A surface crowded with lysine and arginine poses a double problem: a binder has to accommodate its positive charge while also fitting the nonpolar side chains scattered among the charges. Such is this largely helical site on large ribosomal subunit protein eL19, approached here by a 90-residue minibinder. Every structure and binding change described is a model's prediction, not an experimental observation.

Target sequence: MNLTTQRRLAASILKVGLNRVWIDPERLEEVSMAITREGVKQLINDGAIKAKPEKGISSYRSKKIKEQKAKGKRKGRGSVKGAKKARTPKKKAWMTTIRALRKDLKEMREEEIIDATTYRKLYKMAKGGAFRSKSYMRNYARDHDMIKGDE

Starting binder: PSPRTRRNQRQLQRLAAQVRRLIRETRALVPPEDTNAHQLLQLIAQDVNDLLEDVREAETEEDLAFAVEMGISFMKKHIRMLRELKADNQ

The binder meets the target with helices 2 and 3. Mutations are always in the binder, and each round is compared with the reference, the best design so far.

Round 1 makes Q39→M and D47→P in helix 2, where Q39 grazes the target's K92 and D47 grazes its M95 and R99. The variant ranks lower, and the model cannot place it reliably. Proline may disrupt the helix, though the two mutations are not separated.

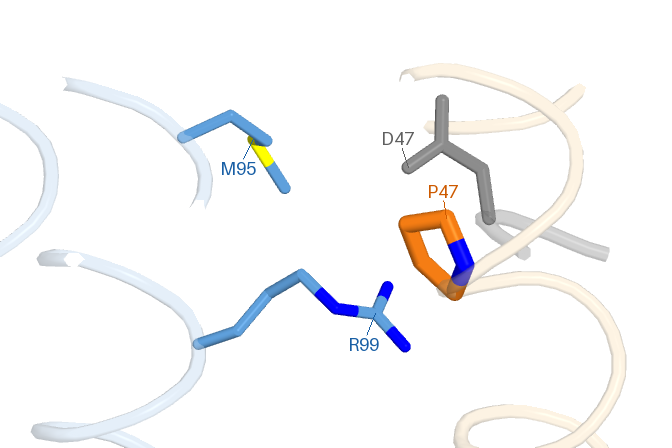
D47→P overlaid on the earlier pose near M95 and R99, with the old side chain gray, the new one orange and target residues blue. Only one of the repeated predictions is pictured each time, with dashes for its possible hydrogen bonds; the discussion ignores those that don't recur across predictions.

Round 2 combines A37→G, at a helix 2 position with no lasting contact, with Q39→E beside the target's K92. Predicted binding is greatly improved, and this becomes the reference. In a shifted pose, E39 lies against K92 and forms a salt bridge, while G37 skims the target's T88. The binder's N36 gains a hydrogen bond to K92, and its L40 and L43 reach the target's K91 and M95, respectively, although its D50 lets go of the target's R102. The new charge pair is a plausible cause, but glycine may contribute too.

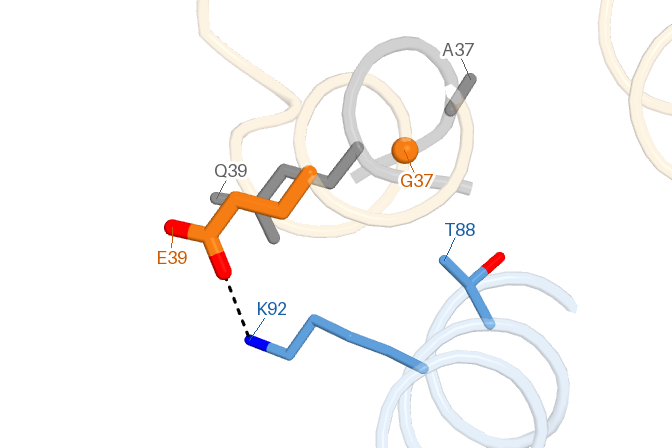
Q39→E and A37→G near the target's T88 and K92, with the old binder overlaid on the new pose.

Round 3 tries R24→H, off the interface in helix 1, and F66→E in helix 3, whose ring rests on the target's R120, Y123 and K124. By the model, this design is less likely to bind. H24 stays out of contact, and E66 keeps only R120. The lost ring packing is the likelier cause.

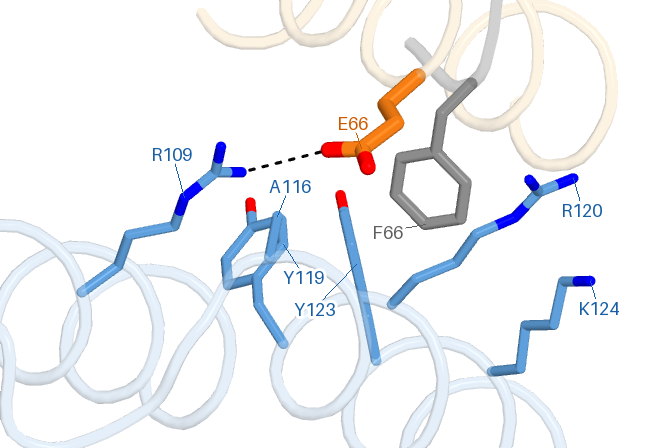
F66→E among the target's Y119, R120, Y123 and K124.

Round 4 introduces N36→D and Q46→E in helix 2. N36 touches the target's T88 and hydrogen-bonds to its K92, while Q46 lies against and hydrogen-bonds to its R99. Predicted binding is reduced. The new acids form salt bridges with K92 and R99, but the packing at both positions goes and the binder docks differently. Extra negative charge is apparently not enough on its own.

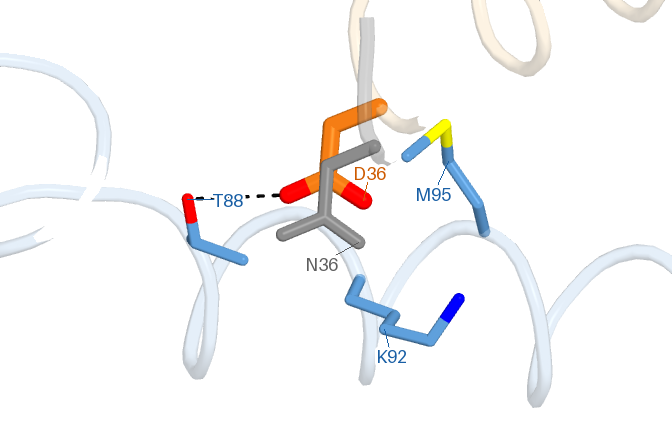
N36→D near the target's T88, K92 and M95, with the old binder overlaid on the new pose.

Round 5 is D47→W. In the reference, this aspartate touches the target's M95 and forms salt bridges with its R99 and R102. The design ranks far lower. W47 lies across M95, I98, R99 and R102 and hydrogen-bonds to the M95 backbone, but the pose moves and the binder's F74 loses the target's W94, I98 and Y123. The bulky indole seems to gain its contacts at the expense of helix 3.

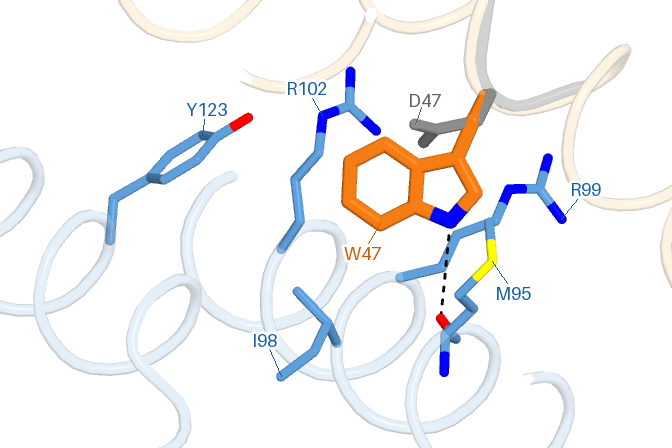
D47→W among the target's M95, I98, R99, R102 and Y123, with the old binder overlaid on the new pose.

Round 6 makes D50→V, replacing a helix 2 salt-bridge partner of the target's R99. Predicted binding is sharply reduced, and no dependable pose emerges. Valine cannot pair with arginine and is a poor helix former, and either could matter.

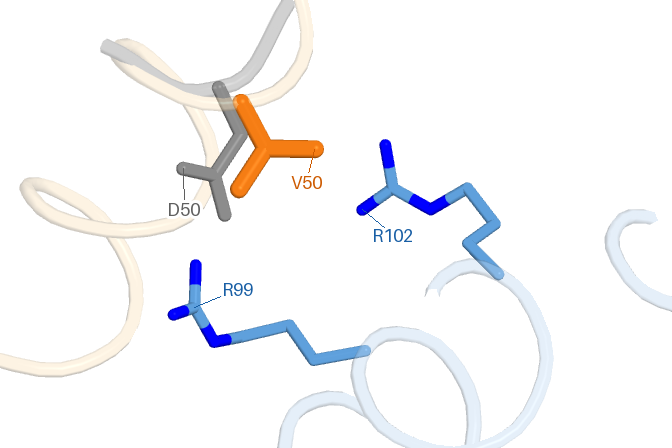
D50→V overlaid on the earlier pose near the target's R99 and R102.

Round 7 pairs D47→L with F66→Q, changing the acid on the target's M95, R99 and R102 and the ring on its R120, Y123 and K124. The model finds this variant much less likely to bind and leaves its placement uncertain. Charge pairing and aromatic packing are removed together, so neither can be singled out.

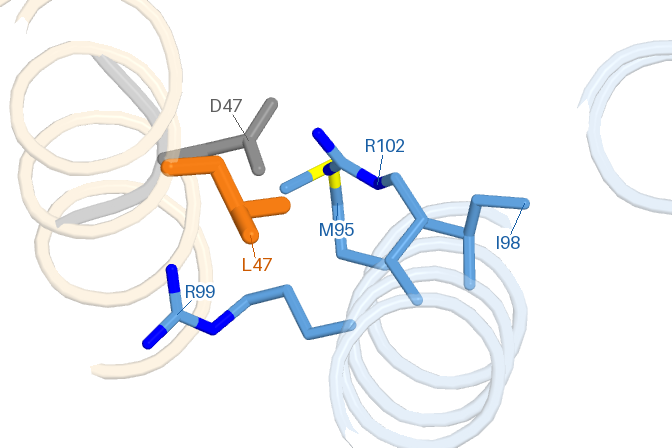
D47→L overlaid on the earlier pose near the target's M95, I98, R99 and R102.

Round 8 tests D63→A in helix 3, where the aspartate forms a salt bridge with the target's R120. It ranks far lower, with no settled binding mode. That bridge probably helps to locate this end of the helix.

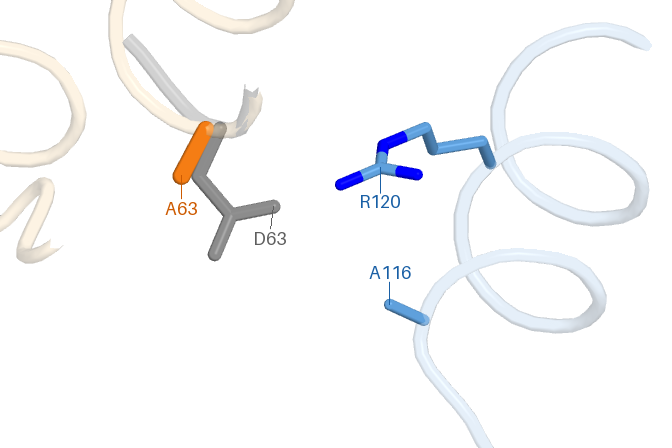
D63→A overlaid on the earlier pose near the target's A116 and R120.

Round 9 changes F66→S alone, at the ring lying over the target's R120, Y123 and K124. Predicted binding is heavily reduced. The pose shifts, and serine only brushes R120. With no accompanying mutation, this is direct evidence that the position matters, probably because a broad ring can cover tyrosine and the hydrocarbon stems of arginine and lysine.

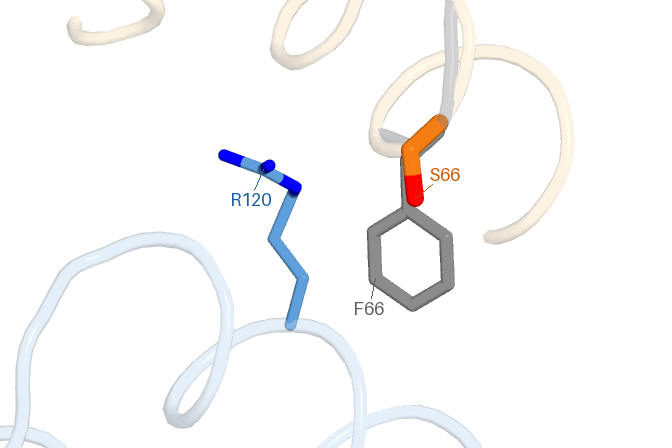
F66→S beside the target's R120, with the old binder overlaid on the new pose.

Round 10 brings D54→Q and D88→K. D54, in helix 2, pairs with the target's K106. D88, at the end of helix 3, pairs with the target's R87 and meets its K84 through packing and a backbone hydrogen bond. The result ranks much lower. Neither new residue holds a contact, and the binder moves. Losing acids at both ends of the interface while adding a lysine likely suits this cationic surface poorly.

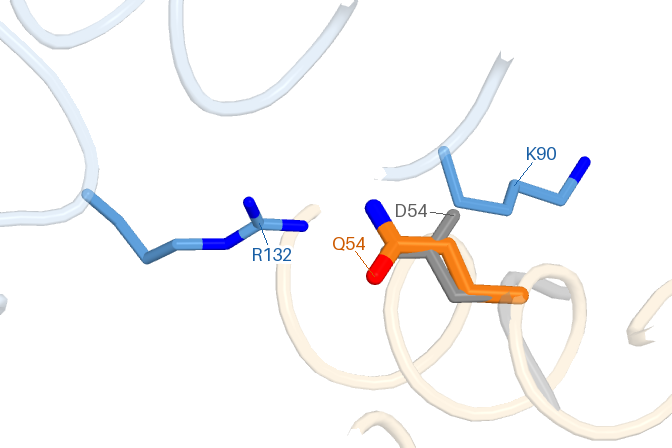
D54→Q with the target's K90 and R132, the old binder overlaid on the new pose.

Round 11 makes L40→I in helix 2 and E84→Q in helix 3. L40 rests on the target's K91 and M95, and E84 forms a salt bridge with that same lysine. Predicted binding is essentially unchanged, and the reference stays. I40 settles on the target's T88 and K92 instead, while Q84 scarcely reaches K91. This bridge looks dispensable, unless the isoleucine offsets its loss.

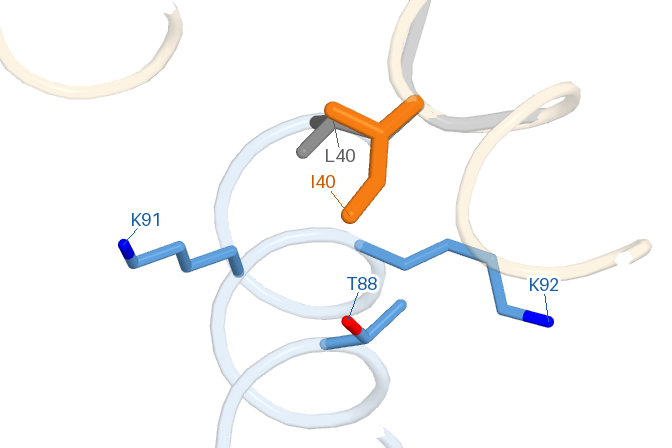
L40→I near the target's T88, K91 and K92, with the old binder overlaid on the new pose.

In round 12, E62→I replaces a helix 3 glutamate that lies along the target's R120 and pairs with its charge. The design is far less likely to bind, by the model, which finds no convincing pose. Together with round 8, this suggests that R120 needs both neighboring acids.

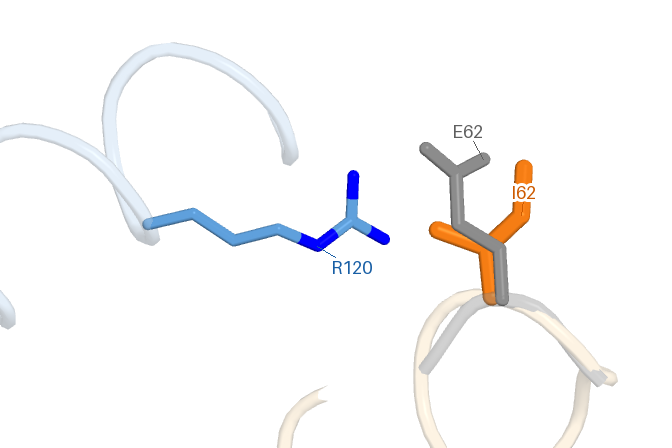
E62→I overlaid on the earlier pose beside the target's R120.

Round 13 is H78→F, at a helix 3 histidine resting on the target's M95. The variant ranks higher and becomes the reference. F78 keeps the same partner, and a less polar ring presumably suits methionine better. Elsewhere, the binder's L40, D63 and F66 pick up the target's T88, R109 and Y119, respectively, while its Q46 stops packing against R99.

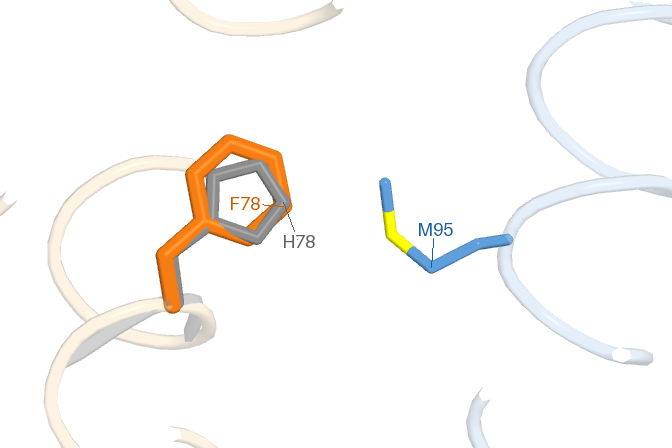
H78→F beside the target's M95, with the old binder overlaid on the new pose.

Round 14 applies F66→L and F74→L in helix 3. F66 covers the target's Y119, R120, Y123 and K124, and F74 sits among its W94, I98, Y123 and K127. Predicted binding is strongly reduced, and the complex cannot be modelled with confidence. Leucine is hydrophobic too, so ring size or flatness probably matters at one or both positions.

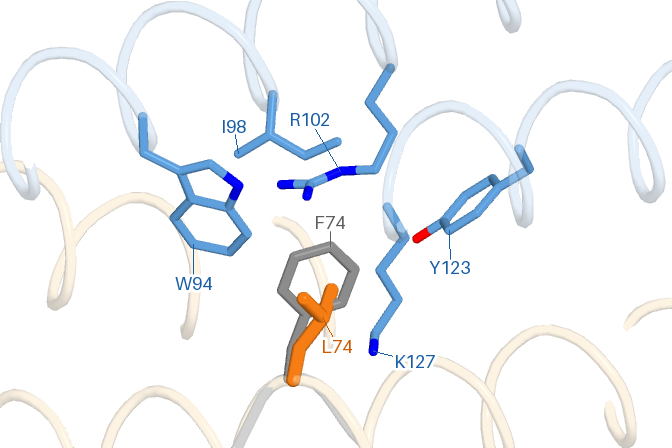
F74→L overlaid on the earlier pose among the target's W94, I98, R102, Y123 and K127.

Round 15 tries G37→N, where glycine makes only glancing contact with the target's T88. It ranks about level and is not kept. N37 lies against T88 and hydrogen-bonds to it, but such a bond at the interface edge may merely replace one to water.

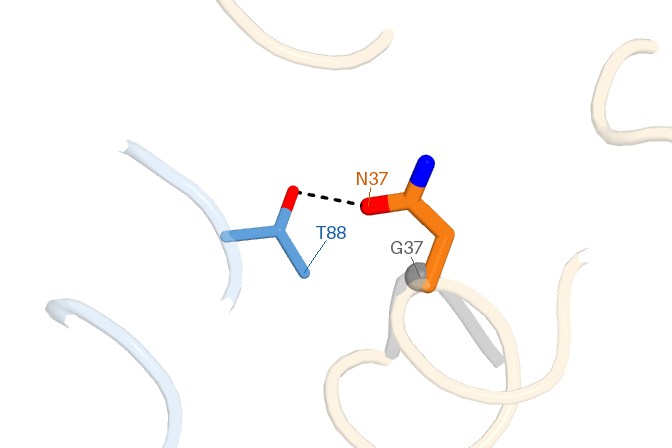
G37→N beside the target's T88.

Round 16 makes D47→E. The aspartate now touches the target's M95 and R99 and pairs with its R99 and R102. Predicted binding holds steady, so the reference stands. Glutamate reproduces these contacts, suggesting room for a longer acid.

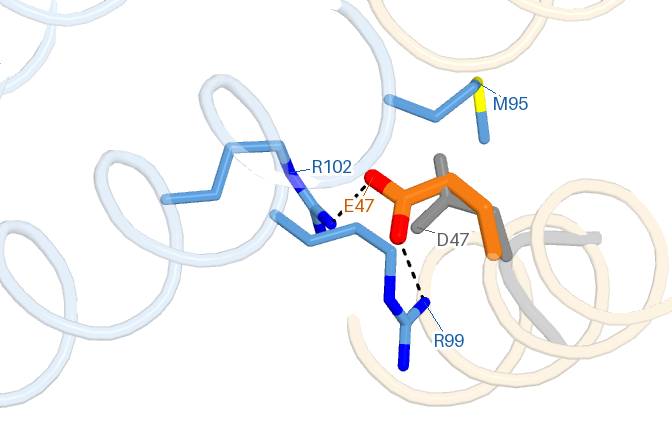
D47→E near the target's M95, R99 and R102.

Round 17 puts D47→Y at the same spot, against the target's M95, R99 and R102. The model rates it about as likely to bind, and it is not adopted. Y47 spreads over M95, I98, R99 and R102 and hydrogen-bonds to the target's Y123, while the binder's D50 and D54 take up salt bridges with R102. These gains may offset the missing charge. Unlike tryptophan, tyrosine leaves the F74 packing intact, though the two are tested against different references.

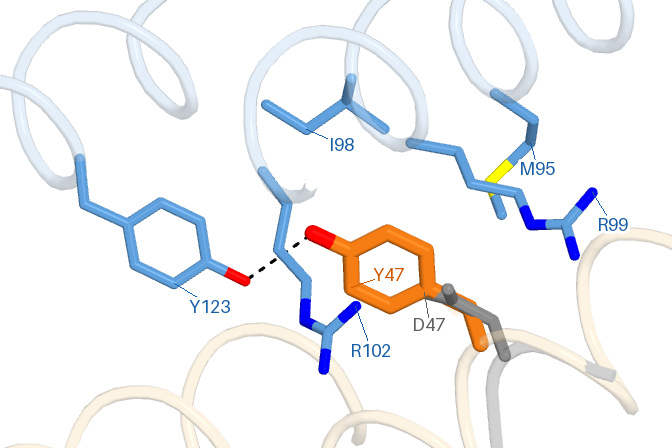
D47→Y among the target's M95, I98, R99, R102 and Y123.

The best design overall is that of round 13, carrying A37→G, Q39→E and H78→F. It ranks far above the start, with a confidently predicted interface.

Final binder: PSPRTRRNQRQLQRLAAQVRRLIRETRALVPPEDTNGHELLQLIAQDVNDLLEDVREAETEEDLAFAVEMGISFMKKFIRMLRELKADNQ

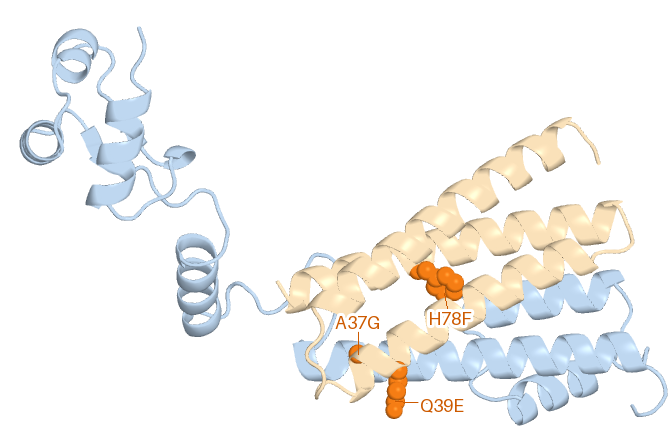
The final complex, with the target pale blue, the binder pale orange and side chains that differ from the start as orange spheres.

For this target, the predictions favor an aromatic core bordered by well-placed acids. The binder's F66 covers the target's Y119, R120, Y123 and K124, and F78 suits M95. F74 against W94, I98 and Y123 also looks worth keeping, although it is never changed alone. Among the binder's acids, D50 facing R99 and both E62 and D63 facing R120 have the clearest support. Evidence for E39 at K92, D54 at K106 and D88 at R87 comes only from paired mutations.

Binder position 47 accepts aspartate, glutamate or tyrosine, and modest changes at 37, 40 and 84 appear tolerated. The predictions argue against tryptophan at 47, and less directly against proline or leucine there. They also disfavor shrinking the core rings, stripping the key acids, and adding negative charge at the cost of existing packing.